# Mutating a minibinder against a Luteibacter tetratricopeptide repeat protein

The target is a tetratricopeptide repeat-containing protein from an unclassified Luteibacter, possibly a single domain of it. The site is a mostly helical surface with both hydrophobic and charged side chains.

Target sequence: MSTEPFVIDALRAISHDTIALVRLFEAGNYEDAAHCARRIVTLAHDARLMRVWSAAIVVQTTLARDDRAMPHPVDAGVVGLVEEVERASAALDSDSPGDDGPSPLHRESDLHITSF

The binder has 64 residues in three helices and starts as: SEEEDELLEEVGQLILALAEEPPAEGIRRARRILDRFGREIPNPFARWFVREARGALDAIARRL

The predicted pose of the binder on its target:
């Protein structure tokens, strides 16, 4: 089983643009952040990363509409996009047959009994 | 999943088209697909997307 090299390259480019988007958003440069989101829309659609693609569309649409940019709802959009990019990257890493790790946050799980 | 991807493609393409030239019928259709998506795909991403995309559609609708 092997991961498609084109998807790996697309995710690398998407990750780069996501980092740039976050920096520009934090600096209040919403126009340039929207341009980053547009690039992610194109890259993700070509790679068939549909959750990343749809999240990037929401971010692009909200940032491009800047009359009262409602930065708080855009914060949730940007966070959601970041989470989906991270999830897609993790899924590619887990595409290998050696997916066998124990809890990645065992120290936190050790102290937090979440259920019965 | 294939069903999730198909619904995402349909609503995502509508939102992209509406951002450039928003017709009222397209907005109503996109909202209907979003409602169906939220009912049929009950995962955390779907709940997030429905909420955020609805907000984006509301912003587009103000241009009418």
């Amino acid at each position: 089983m092997s991961t498609e090299p084109f998807v790996i390259d697309a995710l690398r480019a998407i990750s780069h643009d996501t980092i740039a988007l976050v920096r520009l958003f934090e600096a209040g440069n919403y126009e340039d952040a929207a341009h980053c989101a547009r690039r992610i829309v194109t890259l993700a659609h070509d790679a068939r990363l549909m959750r990343v693609w749809s999240a990037a569309i929401v971010v692009q649409t909200t940032l491009a509409r800047d009359d009262r940019a409602m930065p708080h709802p855009v914060d949730a959009g940007v966070v959601g996009l970041v989470e989906e990019v991270e999830r897609a990257s993790a899924a590619l890493d887990s595409d290998s047959p050696g997916d066998d790790g124990p809890s990645p946050l065992h120290r936190e799980s050790d102290l937090h009994i979440t259920s019965f | 999943s294939e069903e999730e991807d198909e619904l995402l493609e349909e609503v995502g393409q509508l939102i992209l088209a509406l951002a450039e030239e928003p017709p009222a019928e397209g907005i109503r259709r996109a909202r209907r697909i979003l409602d169906r998506f939220g009912r049929e795909i009950p995962n955390p991403f779907a709940r997030w997307f429905v909420r955020e995309a609805r907000g984006a559609l509301d912003a587009i609708a103000r241009r009418l």

All structures and outcomes here come from a structural model, so they are plausible predictions, unverified by experiment. The starting design serves as the first lead.

## 1. D5R/N43K

Binder D5, in helix 1, rests against target M50, while binder N43, in a loop, grazes target R51. With D5R/N43K, predicted binding drops sharply. The model finds no reliable pose. Both mutations add positive charge near target R51, so repulsion is a plausible cause.

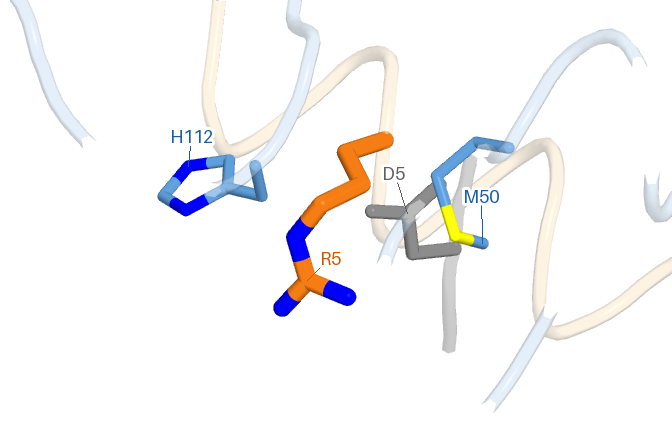
D5R near target M50 and H112, with the old side chain gray, the new one orange and target residues blue. Dashes in these pictures mark polar contacts in a single prediction; the discussion ignores those that don't recur across predictions.

## 2. N43E/F49N

Binder N43 changes again, along with F49 in helix 3, which packs against target S54 and V58. When these mutations enter the current lead, predicted binding is greatly weakened. The binding geometry becomes uncertain. A small, polar asparagine probably cannot replace the ring's hydrophobic packing, though N43E may contribute.

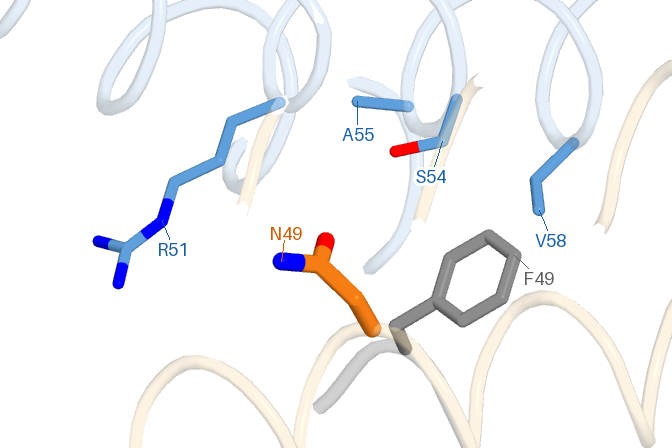
F49N overlaid on the earlier pose, with target R51, S54, A55 and V58.

## 3. A56I/A59G

In binder helix 3, A56 packs against target T61 and A59 brushes target R65. The predicted outcome of A56I/A59G is a large improvement, and this design becomes the current lead.

Binder I56 reaches target V58 as well as T61, and G59 still brushes R65. Binder W48 also gains target V58, while binder I60 leaves T61. Fuller hydrophobic packing around V58 could explain the gain, but so could removing the side chain at 59.

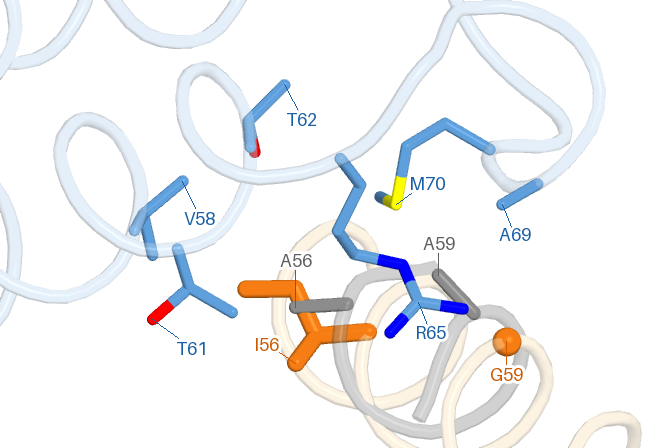
A56I/A59G with target V58, T61, T62 and R65.

## 4. I33V/N43T

Binder I33, in helix 2, has no lasting target contact, and N43 lies at the edge of target R51. Following I33V/N43T, the binder is predicted to bind more weakly. Neither new residue holds a contact, and binder E4 loses its salt bridge to R51. A subtle shift in the loop or helix packing may be responsible.

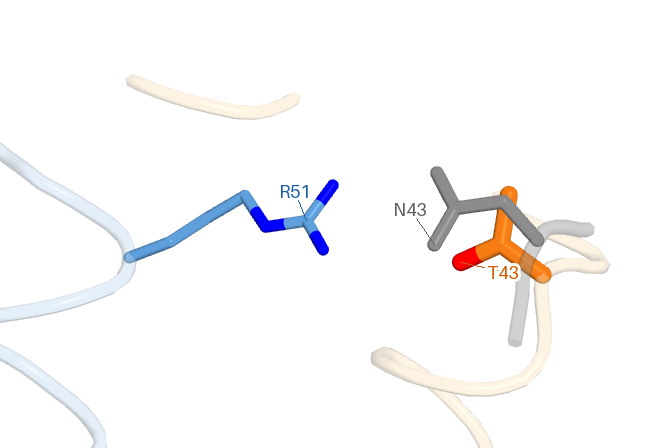
N43T beside target R51.

## 5. D5H/F45M

Binder D5 sits on target M50, and binder F45, in helix 3, lies against target R51 and E84. With D5H/F45M, the binder is expected to bind far less tightly. No dependable pose emerges. A flat ring may suit those long side chains better than flexible methionine does, although the acid at 5 is also gone.

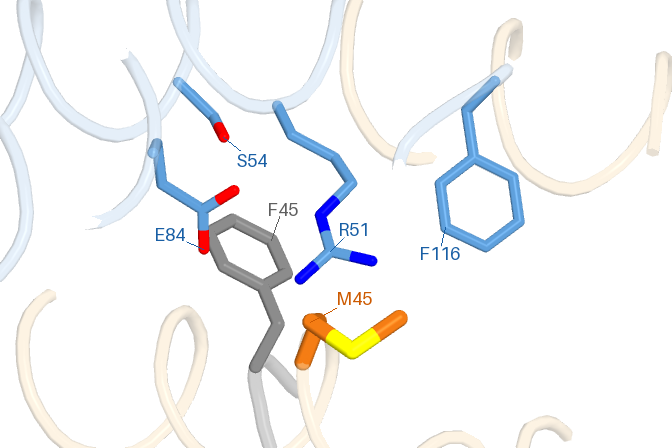
F45M with target R51, S54, E84 and F116.

## 6. E9M/I60E

Binder E9, in helix 1, hydrogen-bonds to target H45, packs against H45 and M50, and forms a salt bridge with R48. Binder I60 now makes no stable contact. With E9M/I60E, predicted binding falls steeply. The model cannot place the binder with confidence. Methionine cannot reproduce glutamate's polar interactions, a likely cost.

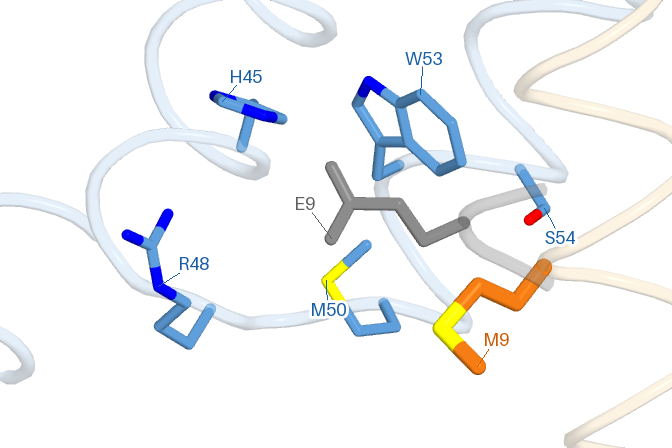
E9M with target H45, R48, M50 and W53.

## 7. L16N/R63A

Binder L16, in helix 1, packs against target I57, and binder R63, near the C-terminus, sits close to the like-charged target R65. When L16N/R63A is introduced, predicted binding is weakened.

Binder N16 only skims target I57 and Q60, A63 skims R65, and binder E9 stops packing against target H45. The lost hydrophobic contact probably outweighs any relief from charge repulsion.

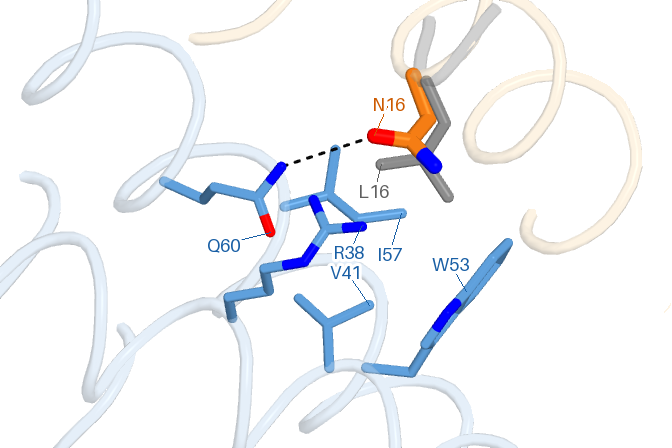
L16N with target V41, W53, I57 and Q60.

## 8. L16M/G59L

These mutations replace binder L16, on target I57, and binder G59, just touching target R65. The predicted outcome is a large decline.

Binder M16 packs against target W53 and I57, and L59 against R65, while binder E9 loses its packing on target H45. The added contacts may come at the expense of the fit elsewhere.

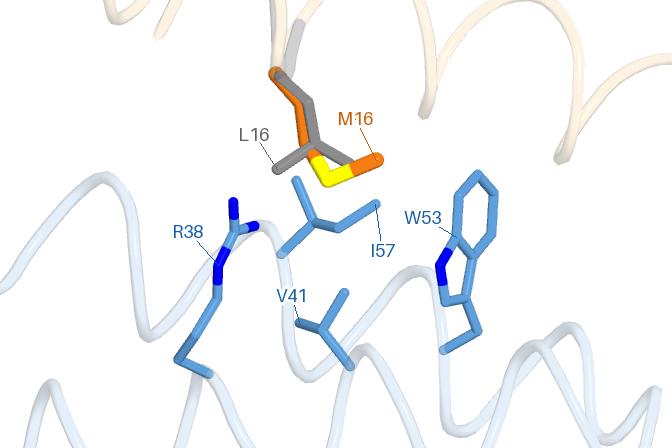
L16M with target V41, W53 and I57, the old binder overlaid on the new pose.

## 9. G12W/R63Q

Binder G12, in helix 1, lightly touches target W53 and I57, and binder R63 neighbors target R65. Following G12W/R63Q, the binder is predicted to bind much more weakly.

Binder W12 packs against target W53, S54, I57 and V58 and hydrogen-bonds to S54, while Q63 has no lasting contact. However, binder E9 loses its H45 packing and R48 salt bridge, and binder Q13 leaves target W53. The bulky ring probably displaces helix 1.

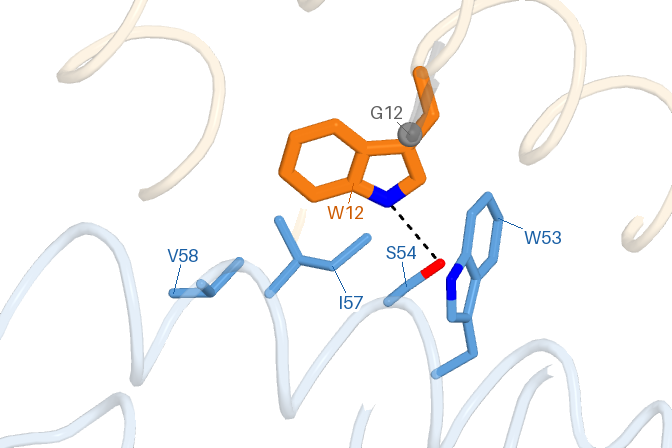
G12W with target W53, S54, I57 and V58.

## 10. E9D/N43K

Binder E9 engages target H45, R48 and M50, and binder N43 grazes target R51. With E9D/N43K, the binder is expected to bind far less tightly.

Binder D9 keeps the H45 hydrogen bond and M50 contact but loses the H45 packing and R48 salt bridge. Binder K43 holds no contact, and binder E4 parts from target R51. Aspartate has the same charge as glutamate but seems too short, and the lysine may add to the damage.

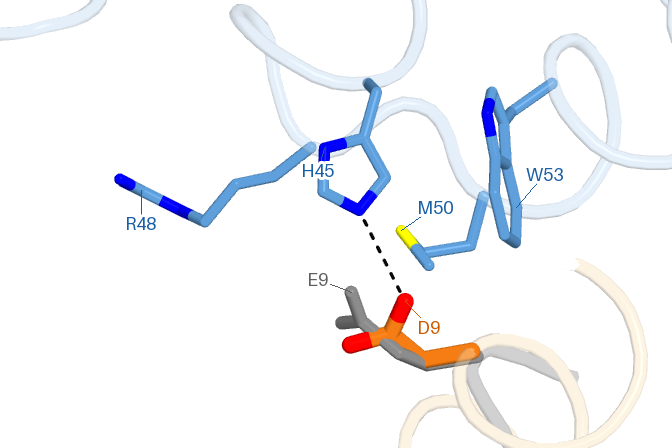
E9D with target H45, R48, M50 and W53.

## 11. E4T/G59Y

Binder E4, in helix 1, forms a salt bridge with target R51, while binder G59 brushes target R65. With E4T/G59Y, predicted binding goes down sharply.

Binder T4 makes no stable contact, and binder L8 also loses R51. Binder Y59 packs against target R65 and D67 and hydrogen-bonds to the D66 backbone. These peripheral contacts apparently cannot offset the losses, and the tyrosine may itself be a burden.

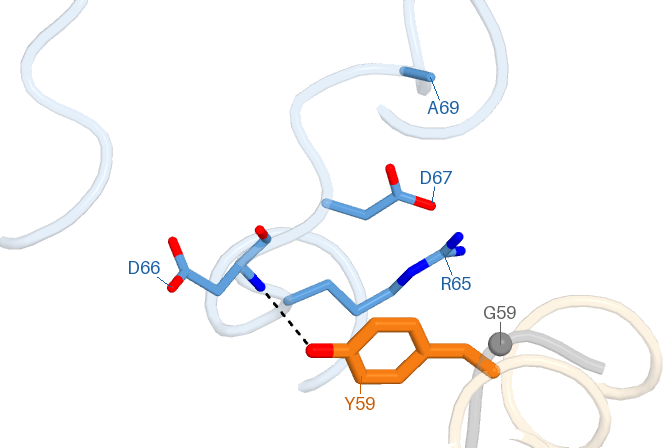
G59Y with target R65, D66, D67 and A69.

## 12. F49N/R63W

Binder F49 covers target S54 and V58, and binder R63 lies near target R65. When F49N/R63W enters the current lead, predicted binding is severely weakened. As in design 2, the pose is unresolved, which casts suspicion on their shared loss of F49.

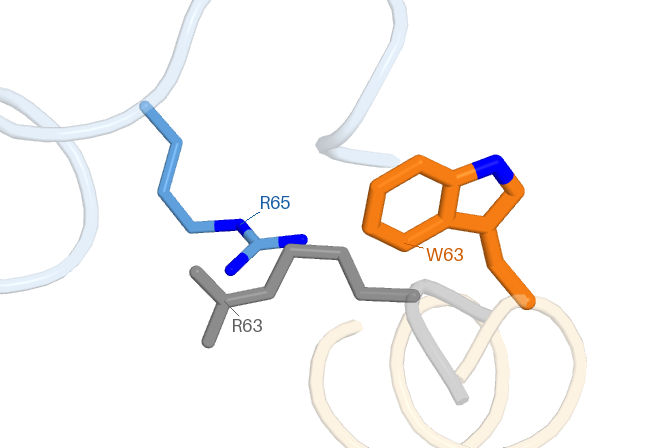
R63W overlaid on the earlier pose, beside target R65.

## 13. D5N/G59S

Two small changes are made, at binder D5 on target M50 and binder G59 beside target R65. The predicted outcome is a large decline.

Binder N5 still packs against M50, and S59 gains hydrogen bonding to R65, including through its backbone. The contacts do not explain the drop. Lost negative charge near the target's arginines is one possibility.

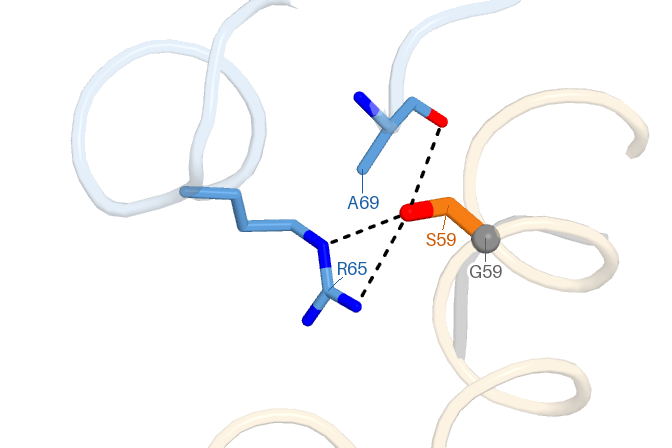
G59S with target R65 and A69.

## 14. G12Q/I56L

Binder G12 sits lightly against target W53 and I57, and binder I56 packs against target V58 and T61. Following G12Q/I56L, the binder is predicted to bind far more weakly. No convincing pose is found. Together with design 9, this suggests little room at position 12, though leucine's different branching could also matter.

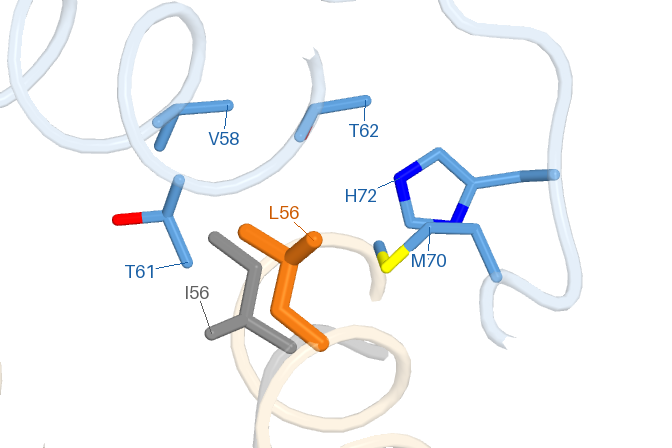
I56L overlaid on the earlier pose, with target V58, T61 and T62.

## 15. G59W/R63W

Binder G59 and R63 both border target R65. With G59W/R63W, the binder is expected to bind less tightly.

Binder W59 packs against target R65 and M70, while W63 only grazes R65 and R68. Every replacement of G59 has accompanied a predicted loss, but never alone. This loss is milder despite tryptophan's bulk, so simple crowding seems an incomplete explanation.

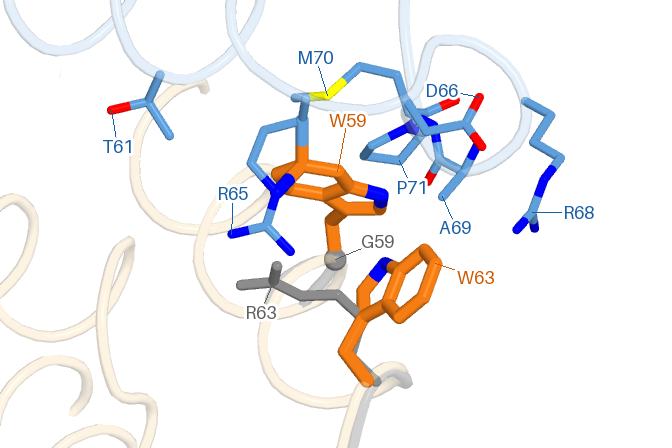
G59W/R63W with target R65, R68 and M70, the old binder overlaid on the new pose.

## 16. R28A/E52Q

Binder R28, in helix 2, has no regular target contact, and binder E52, in helix 3, packs against target V58. With R28A/E52Q, predicted binding goes up, making this the current lead.

Binder Q52 keeps the V58 contact, and A28 stays off the interface. A neutral amide may be easier to bury beside valine than an acid, although R28A could also contribute.

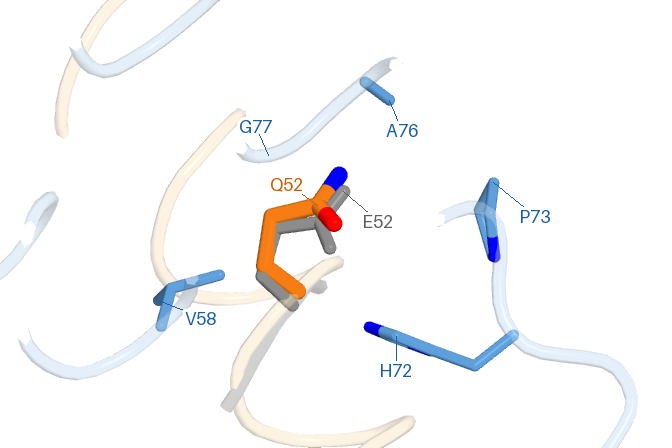
E52Q with target V58, H72, A76 and G77.

## 17. E4A/L16M

Binder E4 pairs with target R51, and binder L16 rests on target I57. When E4A/L16M is introduced, predicted binding is weakened.

Binder A4 loses the salt bridge, and binder L8 leaves R51. As in design 8, binder M16 adds target W53 while binder E9 loses its H45 packing. The extra contact seems a poor trade for these losses.

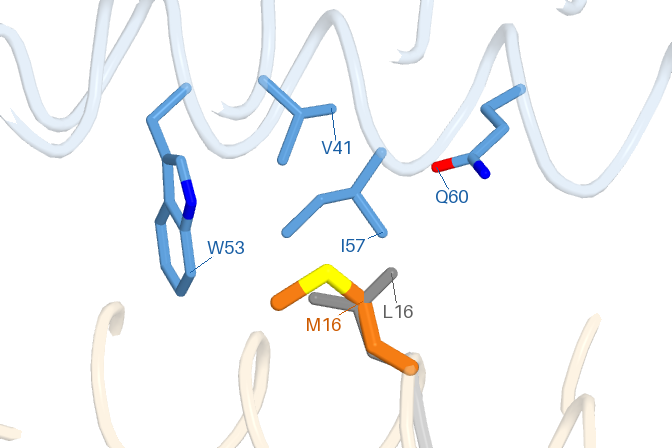
L16M with target V41, W53, I57 and Q60.

## 18. P23D/F37M

Neither binder P23, in a loop, nor F37, in helix 2, keeps contact with the target. The predicted outcome of P23D/F37M is an improvement, and this design becomes the current lead.

Both new residues remain off the interface, and binder L8 loses target R51. The contacts offer no explanation, though the binder's own fold or charge may be involved.

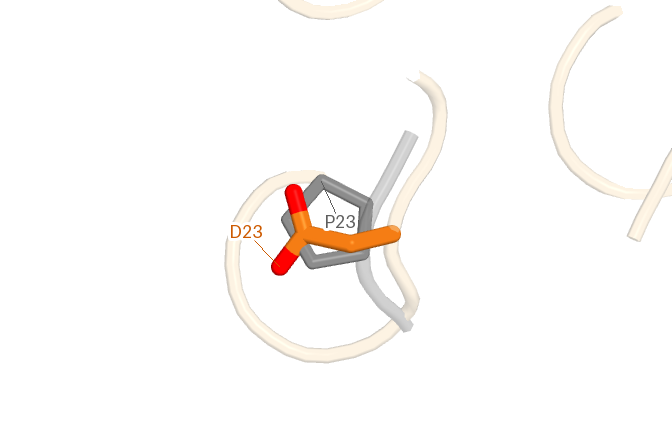
P23D, with no target residue close enough to draw.

## 19. G38E/I56A

Binder G38, in helix 2, is off the interface, and binder I56 packs against target V58 and T61. Following G38E/I56A, the binder is predicted to bind about as strongly as before, so the current lead stays.

Binder E38 makes no lasting contact, and A56 keeps only T61. Binder W48 loses target V58, but L8 regains target R51 and I60 regains target T61. Isoleucine at 56 thus looks dispensable here. A59G may have mattered in design 3, unless G38E is masking a loss.

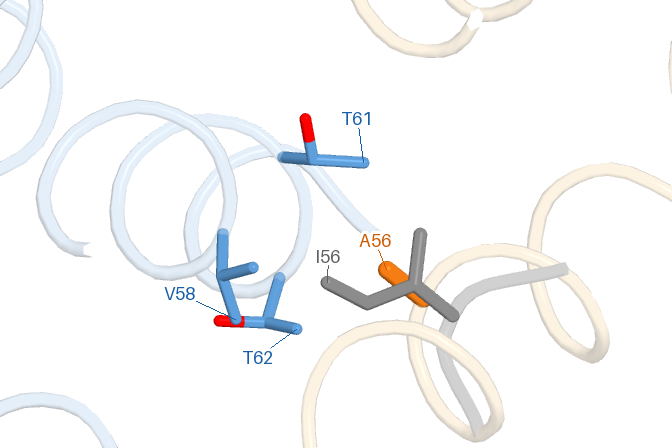
I56A with target V58, T61 and T62.

## What this target wants

Design 18 is the best overall, carrying P23D/R28A/F37M/E52Q/A56I/A59G. It has a confidently modelled interface and is predicted to bind far better than the start.

Final sequence: SEEEDELLEEVGQLILALAEEPDAEGIARARRILDRMGREIPNPFARWFVRQARGILDGIARRL

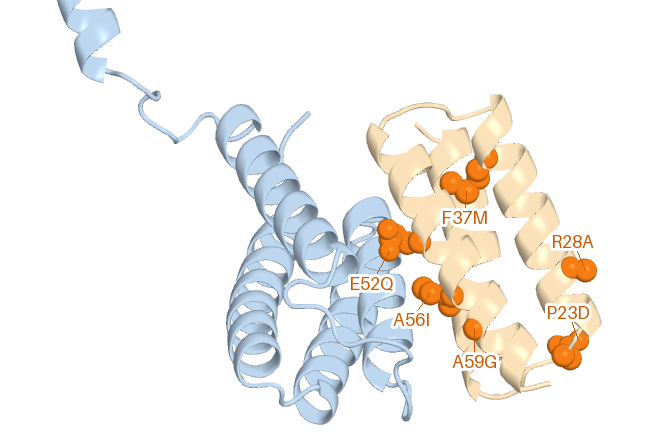
The final complex, with the target pale blue, the binder pale orange and mutated side chains as orange spheres.

Because the mutations come in pairs, individual preferences remain inferences. On binder helix 1, the predictions favor acids at 4, 5 and 9: E4 pairs with target R51, D5 rests on M50, and E9 has the length to reach both H45 and R48. Binder L8 packs against target M50, Q13 against W53, and I15 and L16 against I57. Glycine at 12 appears to let this helix lie close.

On binder helix 3, they favor aromatic rings: F45 on target R51 and E84, W48 across A55, V58, G77 and G80, and F49 on S54 and V58. Neutral Q52 beside target V58, isoleucine or alanine at 56 against T61, and glycine at 59 complete the preferred surface.

The predictions argue against removing the helix 1 acids, shortening E9, enlarging G12, replacing binder N43, or putting asparagine at 16 or 49. They also give no support for adding contacts around target R65.